Researcher: A phenylalanine at the start of a helix marks this site on the BON domain protein from Urbifossiella limnaea.

The target sequence is: MTGTAGVRTMNDCSVIVDLQPAVTAARQALAQTSYGWLQRVEVVLEAGRLVLRGEVPSFYLKQLAQVAVLALPDVPGLRNELRVTSGV

The starting minibinder, 92 residues long, is: SQEEEEEEEEEARRRRSRYFRRYLEANLELLREFLEEEGGIPPELKEEIKELMAAMEALMKRFSPSTAEAVLRIQEKILRLFQKIDEARRRR

Backbone model:
């Protein structure tokens, strides 16, 4: 009858939480651009770096995405994995 | 006060310096991957990319706050290069 709350919150989340604000800030910076393509860019954490994934129609937009994120004050590192789909 | 303004200005310079260094690193990596994977780009553009990468690598090796104008010039060249790439790809 008792609900099982066997999943404890592990008290070792201090390292994980330290980088989540950087992901949120990067997503917000991309969303504040006027380009819908950049608002659809996926931001993830891999090996302590921010990684940009998705598709953009130009190399200019690929560069703009990383400029927007690099301007943030506490970027842990950045890898730009956006694919350019400009019809070639 | 003037002391507070000078401290804020120096901090801004340090942040800009760190930004430009990371900017160069990110774009070097991007261009390197582009050259390895892209076929069919015009040979003149390919040479332009390689020349810009060499200049970026030299700046990375000797990066200092006194090279800020050189970094801005590289930034303009990178922007123009991506515009050329995009124009070439749009022509098919």
């Amino acid at each position: 009858m008792t609900g099982t709350a066997g999943v404890r919150t592990m008290n070792d989340c201090s390292v994980i939480v330290d980088l989540q604000p950087a992901v949120t800030a990067a997503r917000q910076a991309l969303a504040q651009t006027s380009y819908g393509w950049l608002q659809r860019v996926e931001v993830v954490l891999e090996a302590g770096r921010l990684v940009l994934r998705g598709e953009v129609p130009s190399f200019y937009l690929k560069q703009l995405a990383q400029v927007a994120v690099l301007a943030l004050p506490d970027v842990p590192g950045l890898r730009n994995e956006l694919r350019v789909t400009s019809g070639v | 006060s003037q002391e507070e303004e000078e401290e804020e200005e120096e901090e801004a310079r340090r942040r800009r310096s760190r930004y430009f260094r990371r900017y160069l690193e990110a774009n070097l990596e991007l261009l390197r991957e582009f050259l390895e994977e892209e076929g069919g780009i015009p040979p003149e553009l390919k040479e332009e990319i390689k020349e810009l990468m060499a200049a970026m690598e030299a700046l990375m090796k000797r990066f200092s706050p006194s090279t800020a104008e050189a970094v801005l010039r590289i930034q303009e060249k990178i922007l123009r290069l991506f515009q050329k790439i995009d124009e070439a790809r749009r022509r098919r």

How do they meet?

Modeller: Every structure and outcome here is computed, and none is measured in an assay. That phenylalanine, target F59, is surrounded by binder F34 from helix 1 and F82, I85, D86 and R89 from helix 3. Elsewhere on helix 1, binder Y19, Y23 and L30 rest against the target helix, while R22, Y23 and N27 supply hydrogen bonds.

Researcher: What happens with L to T at position 30 and R to Y at position 89 of the binder?

Modeller: This mutant is predicted to bind more weakly than the start. T30 loses the leucine's contact with target K62, while Y89 stays against target F59. The binder shifts, bringing its L79 onto target L64 and breaking the hydrogen bond from its N27 to target Q66. The two effects cannot be separated, and neither swap is kept.

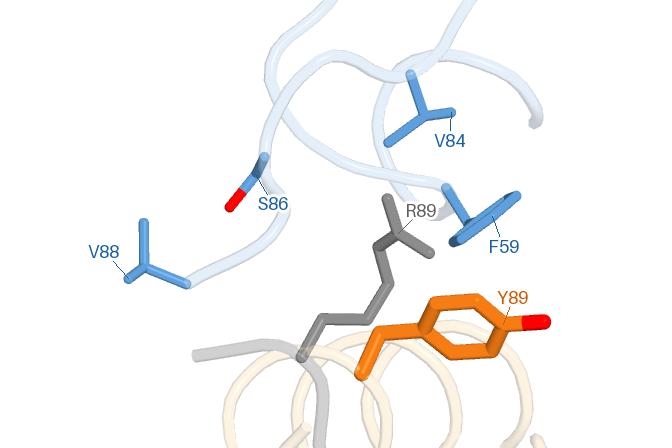
R to Y at position 89 beside target F59, V84, S86 and V88, with the old side chain gray, the new one orange and target residues blue. Here and below, any dashes link polar atoms that lie close in one sampled model; the discussion ignores those that don't recur across predictions.

Researcher: And F to S at position 82, in helix 3?

Modeller: The swap is computed to be unfavorable and is dropped. F82 lies against target F59 and Q63, whereas serine reaches only F59. Binder I78 picks up Q63, and binder Y23 moves from target V67 to L70, apparently without making up for the missing ring.

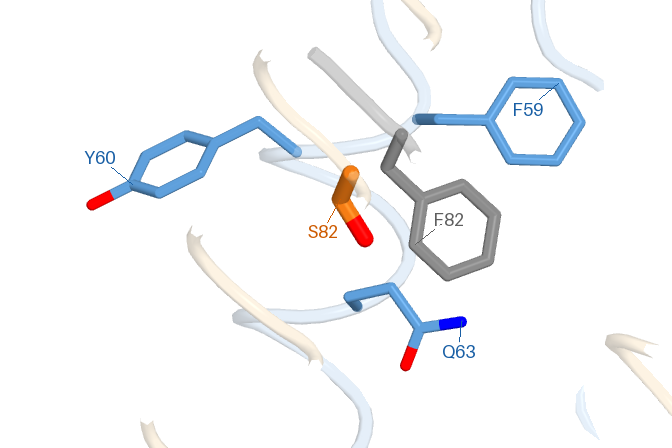
F to S at position 82, with target F59, Y60 and Q63.

Researcher: What about D to Y at position 86, a turn further along?

Modeller: That mutant is far less likely to bind, by the model. D86 sits against target S58 and F59 and hydrogen-bonds to the backbone of F59 and Y60. A carboxylate suits the exposed amide groups at the start of a helix. With tyrosine there, the binder cannot be placed reliably, so D86 stays.

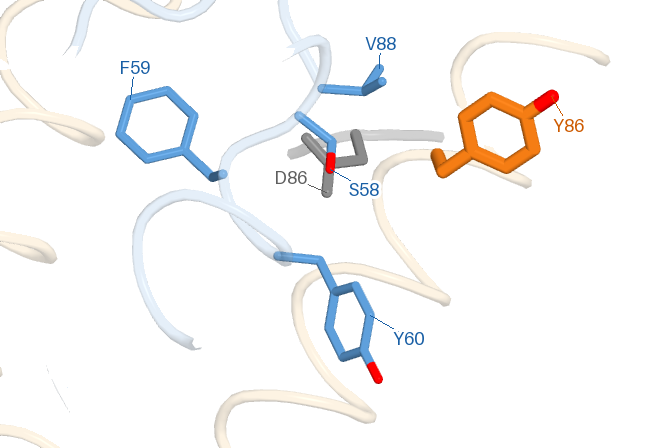
D to Y at position 86, with target S58, F59 and Y60.

Researcher: How does F to Y at position 34 fare?

Modeller: Predicted binding is about the same, and F34 is retained. Either ring lies against target F59, so the added hydroxyl seems to matter little.

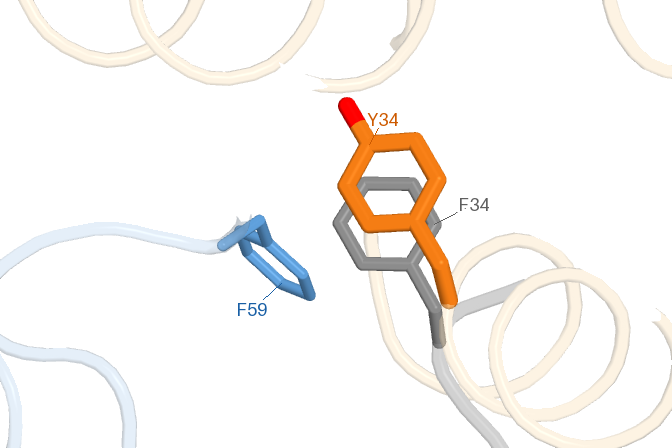
F to Y at position 34, beside target F59.

Researcher: What does F to H at position 82 do?

Modeller: It is predicted to weaken binding greatly and is discarded. Phenylalanine covers target F59 and Q63, but histidine yields no dependable arrangement of the complex. Its polar ring may fit poorly, though there are no contacts to explain why it fares worse than serine.

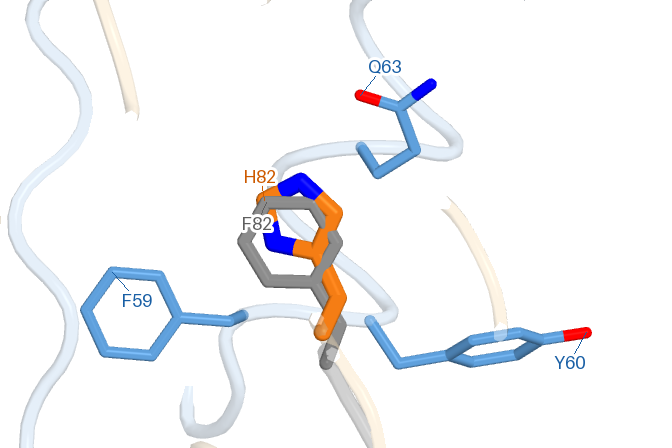
F to H at position 82, near target F59, Y60 and Q63.

Researcher: And D to M at position 86?

Modeller: This mutant is expected to be a much weaker binder, and its position on the target is uncertain. Methionine has no carboxylate to offer the backbone of target F59 and Y60, a likely reason. The start remains the best design so far.

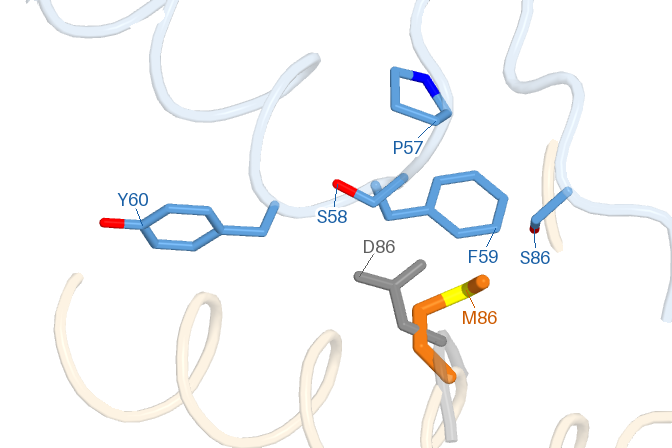
D to M at position 86, near target P57, S58, F59 and Y60.

Researcher: What comes of L to H at position 79 with F to Y at position 82?

Modeller: The pair is computed to be roughly neutral and is not adopted. Binder L79 only grazes target Y60 and Q63, whereas H79 hydrogen-bonds to Q63. Y82 preserves the ring's contacts with target F59 and Q63, so tyrosine appears tolerable, at least in this pairing.

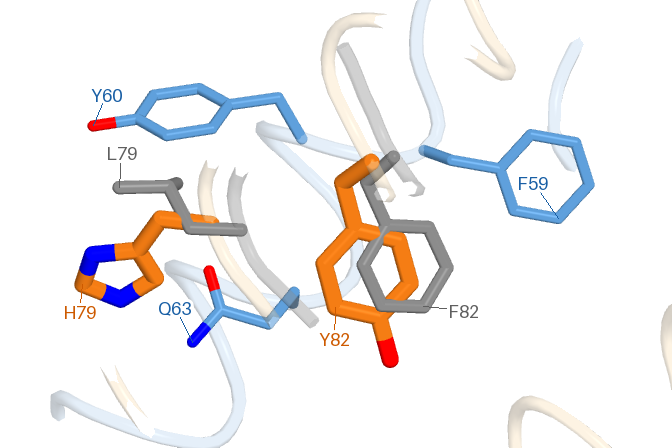
L to H at position 79 and F to Y at position 82, with target F59, Y60 and Q63.

Researcher: How about E to D at position 29 with R to A at position 90?

Modeller: This mutant is predicted to bind more tightly and becomes the best design so far. E29, in helix 1, only brushes target R79, and D29 has no lasting contact. Position 90, in helix 3, has none before or after. The contacts do not explain the gain, and neither swap can be credited alone.

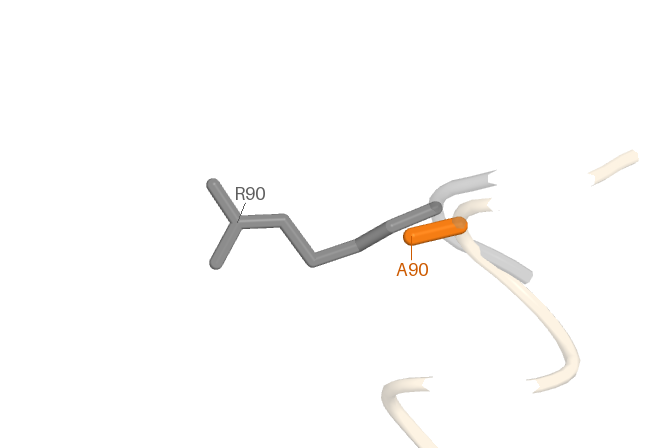
R to A at position 90, with no target residue close enough to draw.

Researcher: On that background, what does L to E at position 30 do?

Modeller: It is computed to be highly unfavorable, so L30 stays. Leucine now lies against target K62, Q63 and Q66, while glutamate keeps only K62, forming a salt bridge. Binder E33 loses its own bridge to K62, and binder N27 and R22 let go of target Q66 and L70. Despite new contacts from binder Y23 and L79, giving up nonpolar packing to move a salt bridge looks a poor trade.

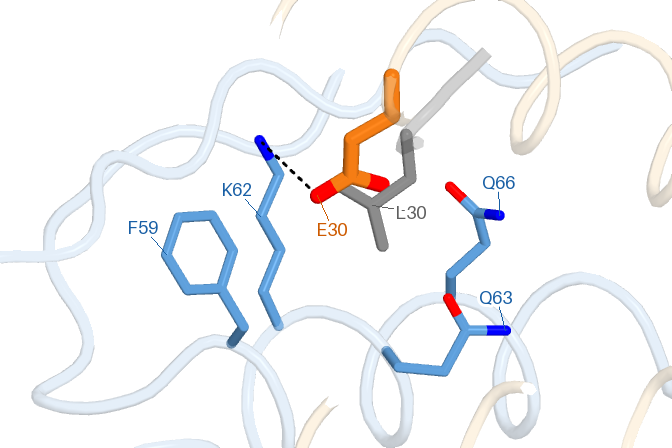
L to E at position 30, among target F59, K62, Q63 and Q66.

Researcher: And L to A at position 30 with R to T at position 89?

Modeller: By the model, this mutant is much less likely to bind, and it is set aside. Both swaps shorten side chains, one resting on target K62, Q63 and Q66, the other on target F59. No trustworthy complex emerges, and lost packing at either place could be responsible.

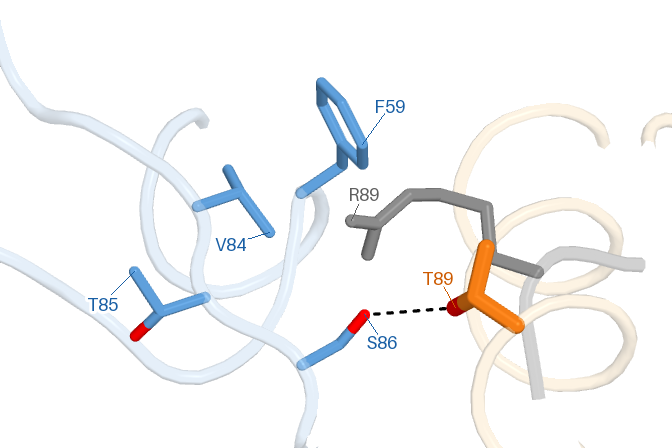
R to T at position 89, with target F59, V84, T85 and S86.

Researcher: What about L to V at position 30?

Modeller: Valine is predicted to weaken binding and is not kept. It only skims target K62, Q66 and N80, suggesting that it is too short to pack as leucine does. Binder E38 gains target F59, but binder Y19 and R22 lose target A71 and L70.

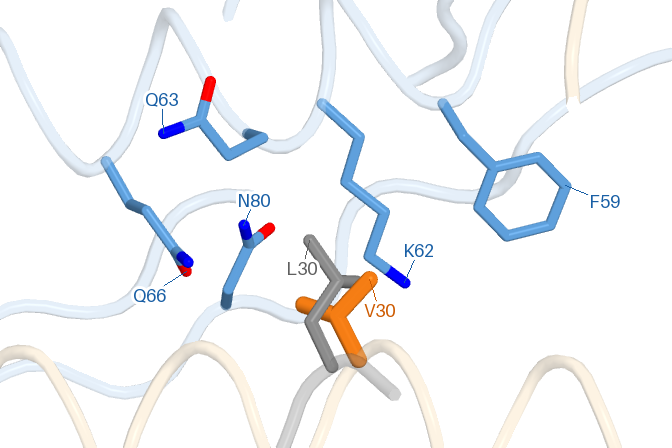
L to V at position 30, with target K62, Q63, Q66 and N80.

Researcher: How does F to L at position 82 turn out?

Modeller: The mutant is expected to be a far weaker binder, so F82 remains. Leucine touches target Y60 as well as F59 and Q63, but the binder shifts. Its L79 gains target Q63 and V67, while its Y19 leaves target A71 and its R22 loses both target L70 and the hydrogen bond to the V75 backbone. The flat ring may help seat the binder in a way that a branched chain does not.

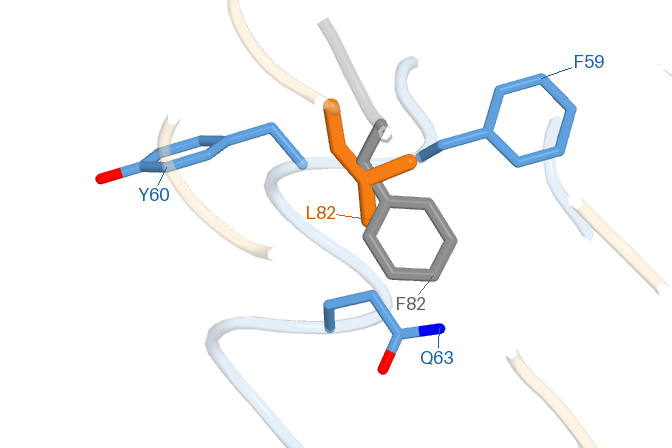
F to L at position 82, beside target F59, Y60 and Q63.

Researcher: And D to S at position 86 with R to V at position 89?

Modeller: Together they are predicted to weaken binding sharply, and both are dropped. The original residues both touch target F59, with aspartate also holding the backbone there. The mutant has no reliable placement. That fits the other swaps at 86, though valine may contribute.

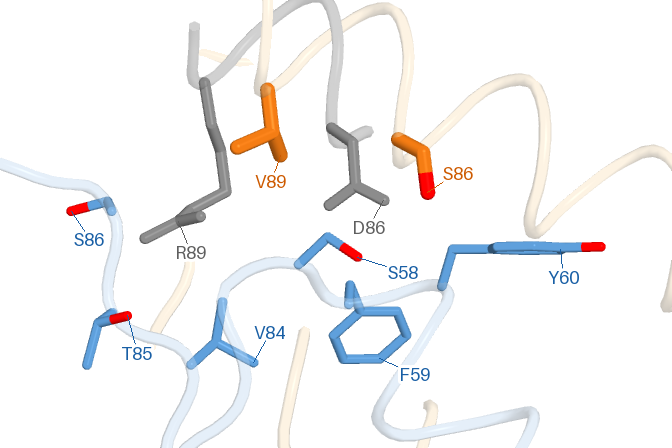
D to S at position 86 and R to V at position 89, with target S58, F59, Y60 and V84.

Researcher: What does D to E at position 86 give?

Modeller: It gives a mutant far less likely to bind, by the model, with no convincing complex, so aspartate stays. Glutamate keeps the charge but adds a methylene group. The hydrogen bonds to the backbone of target F59 and Y60 therefore seem to depend on exact reach.

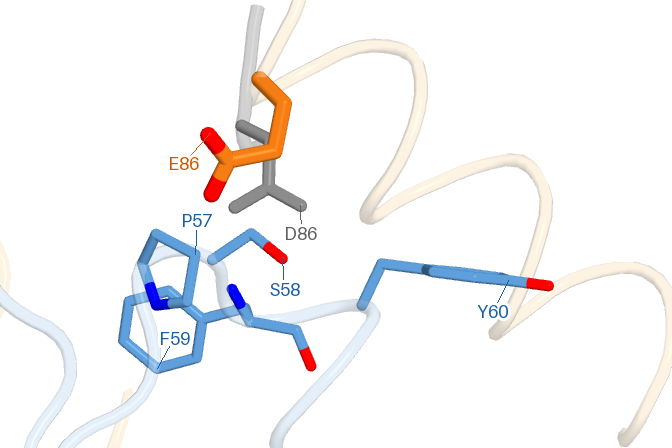
D to E at position 86, with the mutant laid onto the earlier design's pose beside target P57, S58, F59 and Y60.

Researcher: And L to I at position 30?

Modeller: Binding is expected to be essentially unchanged, and leucine is retained. Isoleucine keeps target K62 and Q63 and exchanges Q66 for F59. A nonpolar chain of leucine's size seems to serve with either branching pattern.

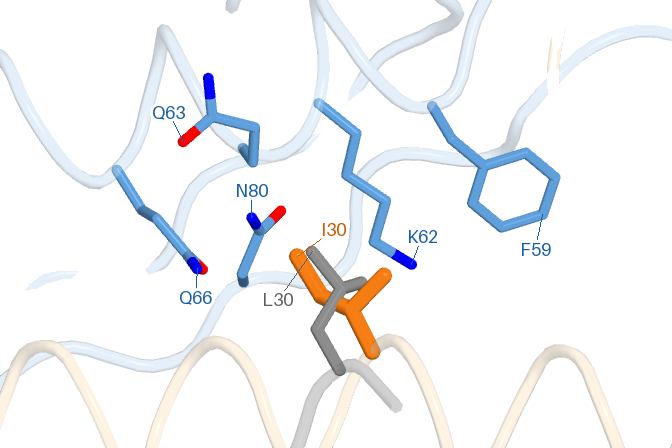
L to I at position 30, among target F59, K62, Q63 and Q66.

Researcher: What happens with Y to D at position 23, in helix 1?

Modeller: The swap is computed to be favorable, giving a new best design so far. Tyrosine rests on target V67, whereas aspartate meets L70. Binder Y19 leaves target L70 and A71 to hydrogen-bond with the side chain and backbone of D74. Binder R22 gains target P76, and binder L30 loses target Q63. Removing the bulky ring may let this stretch of helix settle differently.

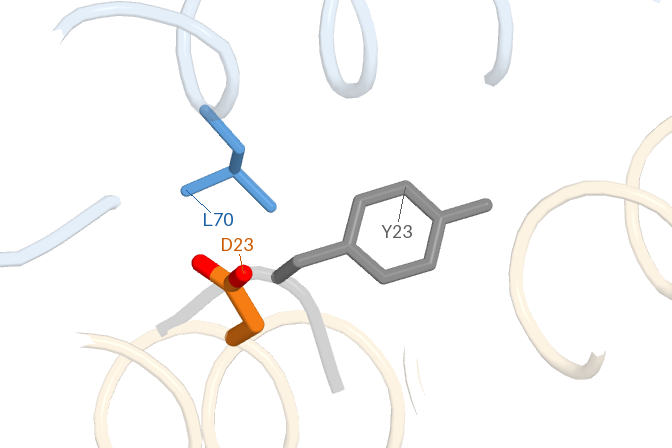
Y to D at position 23 beside target L70, with the old binder laid onto the new pose.

Researcher: And from there, D to I at position 23?

Modeller: Isoleucine is predicted to strengthen binding and is carried forward. It also touches target L70, and a nonpolar chain plausibly suits that leucine better than a charge does. Binder Y19 gives up target D74, hydrogen-bonds to the L70 backbone and returns to A71, while binder Q75 gains target V67.

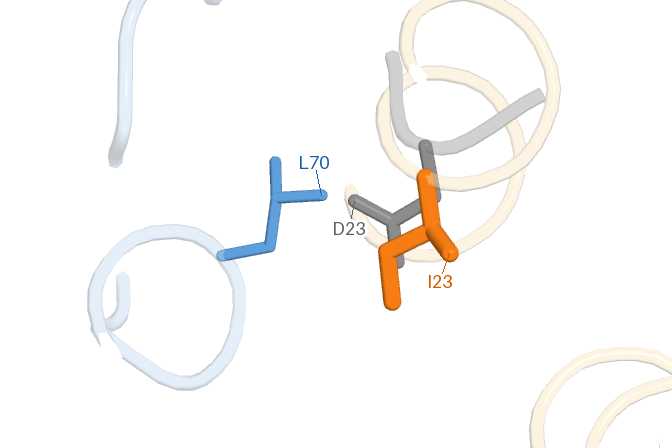
D to I at position 23, beside target L70.

Researcher: What about E to M at position 8 with L to T at position 31?

Modeller: This mutant is about as likely to bind, by the model, and is not adopted. Neither helix 1 position has a lasting target contact before or after. Elsewhere, binder Q83 gains target Y60, and binder N27 loses its hydrogen bond to target Q66.

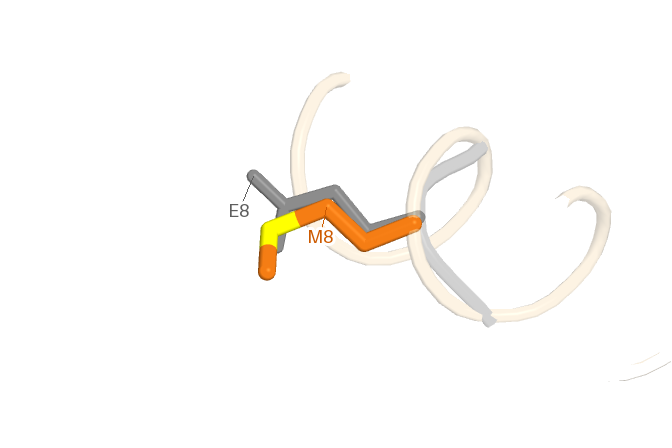
E to M at position 8, with the old binder laid onto the new pose and no target residue close enough to draw.

Researcher: How do L to E at position 79 and F to Y at position 82 fare?

Modeller: The mutant is predicted to bind much more weakly, and neither swap is kept. By now L79 lies across target Y60, Q63, L64 and V67, and glutamate retains only Q63. Y82 keeps the ring's contacts with target F59 and Q63. Binder N27 and I78 lose Q63, while binder Q83 gains target Y60. A charge on this largely nonpolar patch is a plausible cause, but neither swap appears alone.

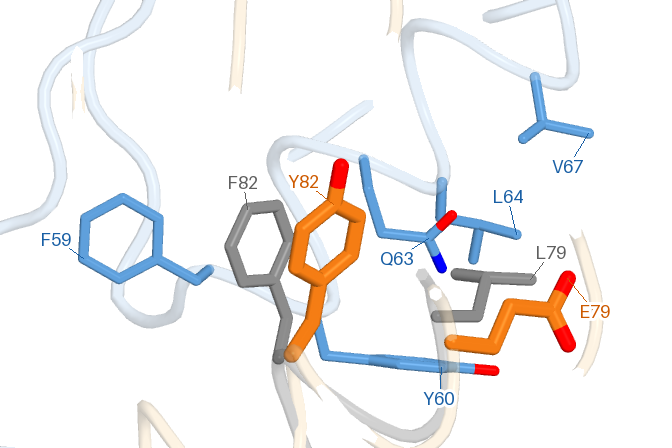
L to E at position 79 and F to Y at position 82, with target F59, Y60, Q63, L64 and V67.

Researcher: Which design comes out best overall?

Modeller: It carries E to D at position 29, R to A at position 90 and, by way of aspartate, Y to I at position 23. It is expected to be a far stronger binder than the start, and its interface is predicted with confidence.

Its sequence is: SQEEEEEEEEEARRRRSRYFRRILEANLDLLREFLEEEGGIPPELKEEIKELMAAMEALMKRFSPSTAEAVLRIQEKILRLFQKIDEARARR

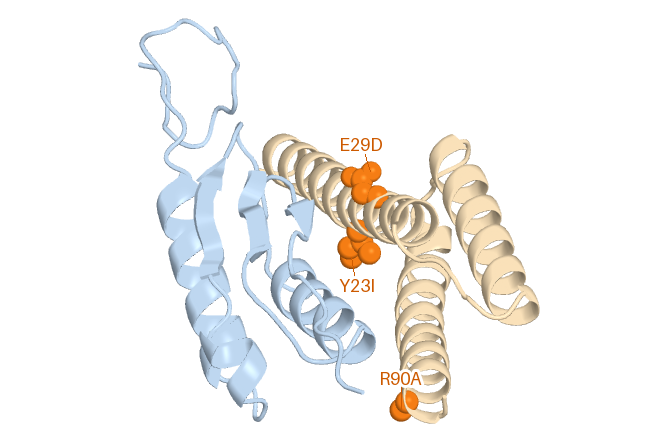
The whole final complex, with the target pale blue, the binder pale orange and side chains that differ from the start as orange spheres.

Researcher: So what does this target want from a binder?

Modeller: The predictions favor aspartate at binder position 86, holding the backbone of target F59 and Y60, with rings at 34 and 82 and the long chain of R89 around F59. Along the target helix they favor nonpolar side chains: leucine or isoleucine at 30 against target K62, leucine at 79 over target Y60, L64 and V67, and isoleucine at 23 against target L70. Polar contacts complete the modelled interface, with binder Y19 and R22 bonding to the target backbone, N27 to target Q63 and Q66, and E33 pairing with target K62.

The predictions argue against replacing D86, even with glutamate, and against serine, histidine or leucine at 82. They also disfavor a shorter or acidic chain at 30, the bulky tyrosine at 23 and, less certainly, an acid at 79.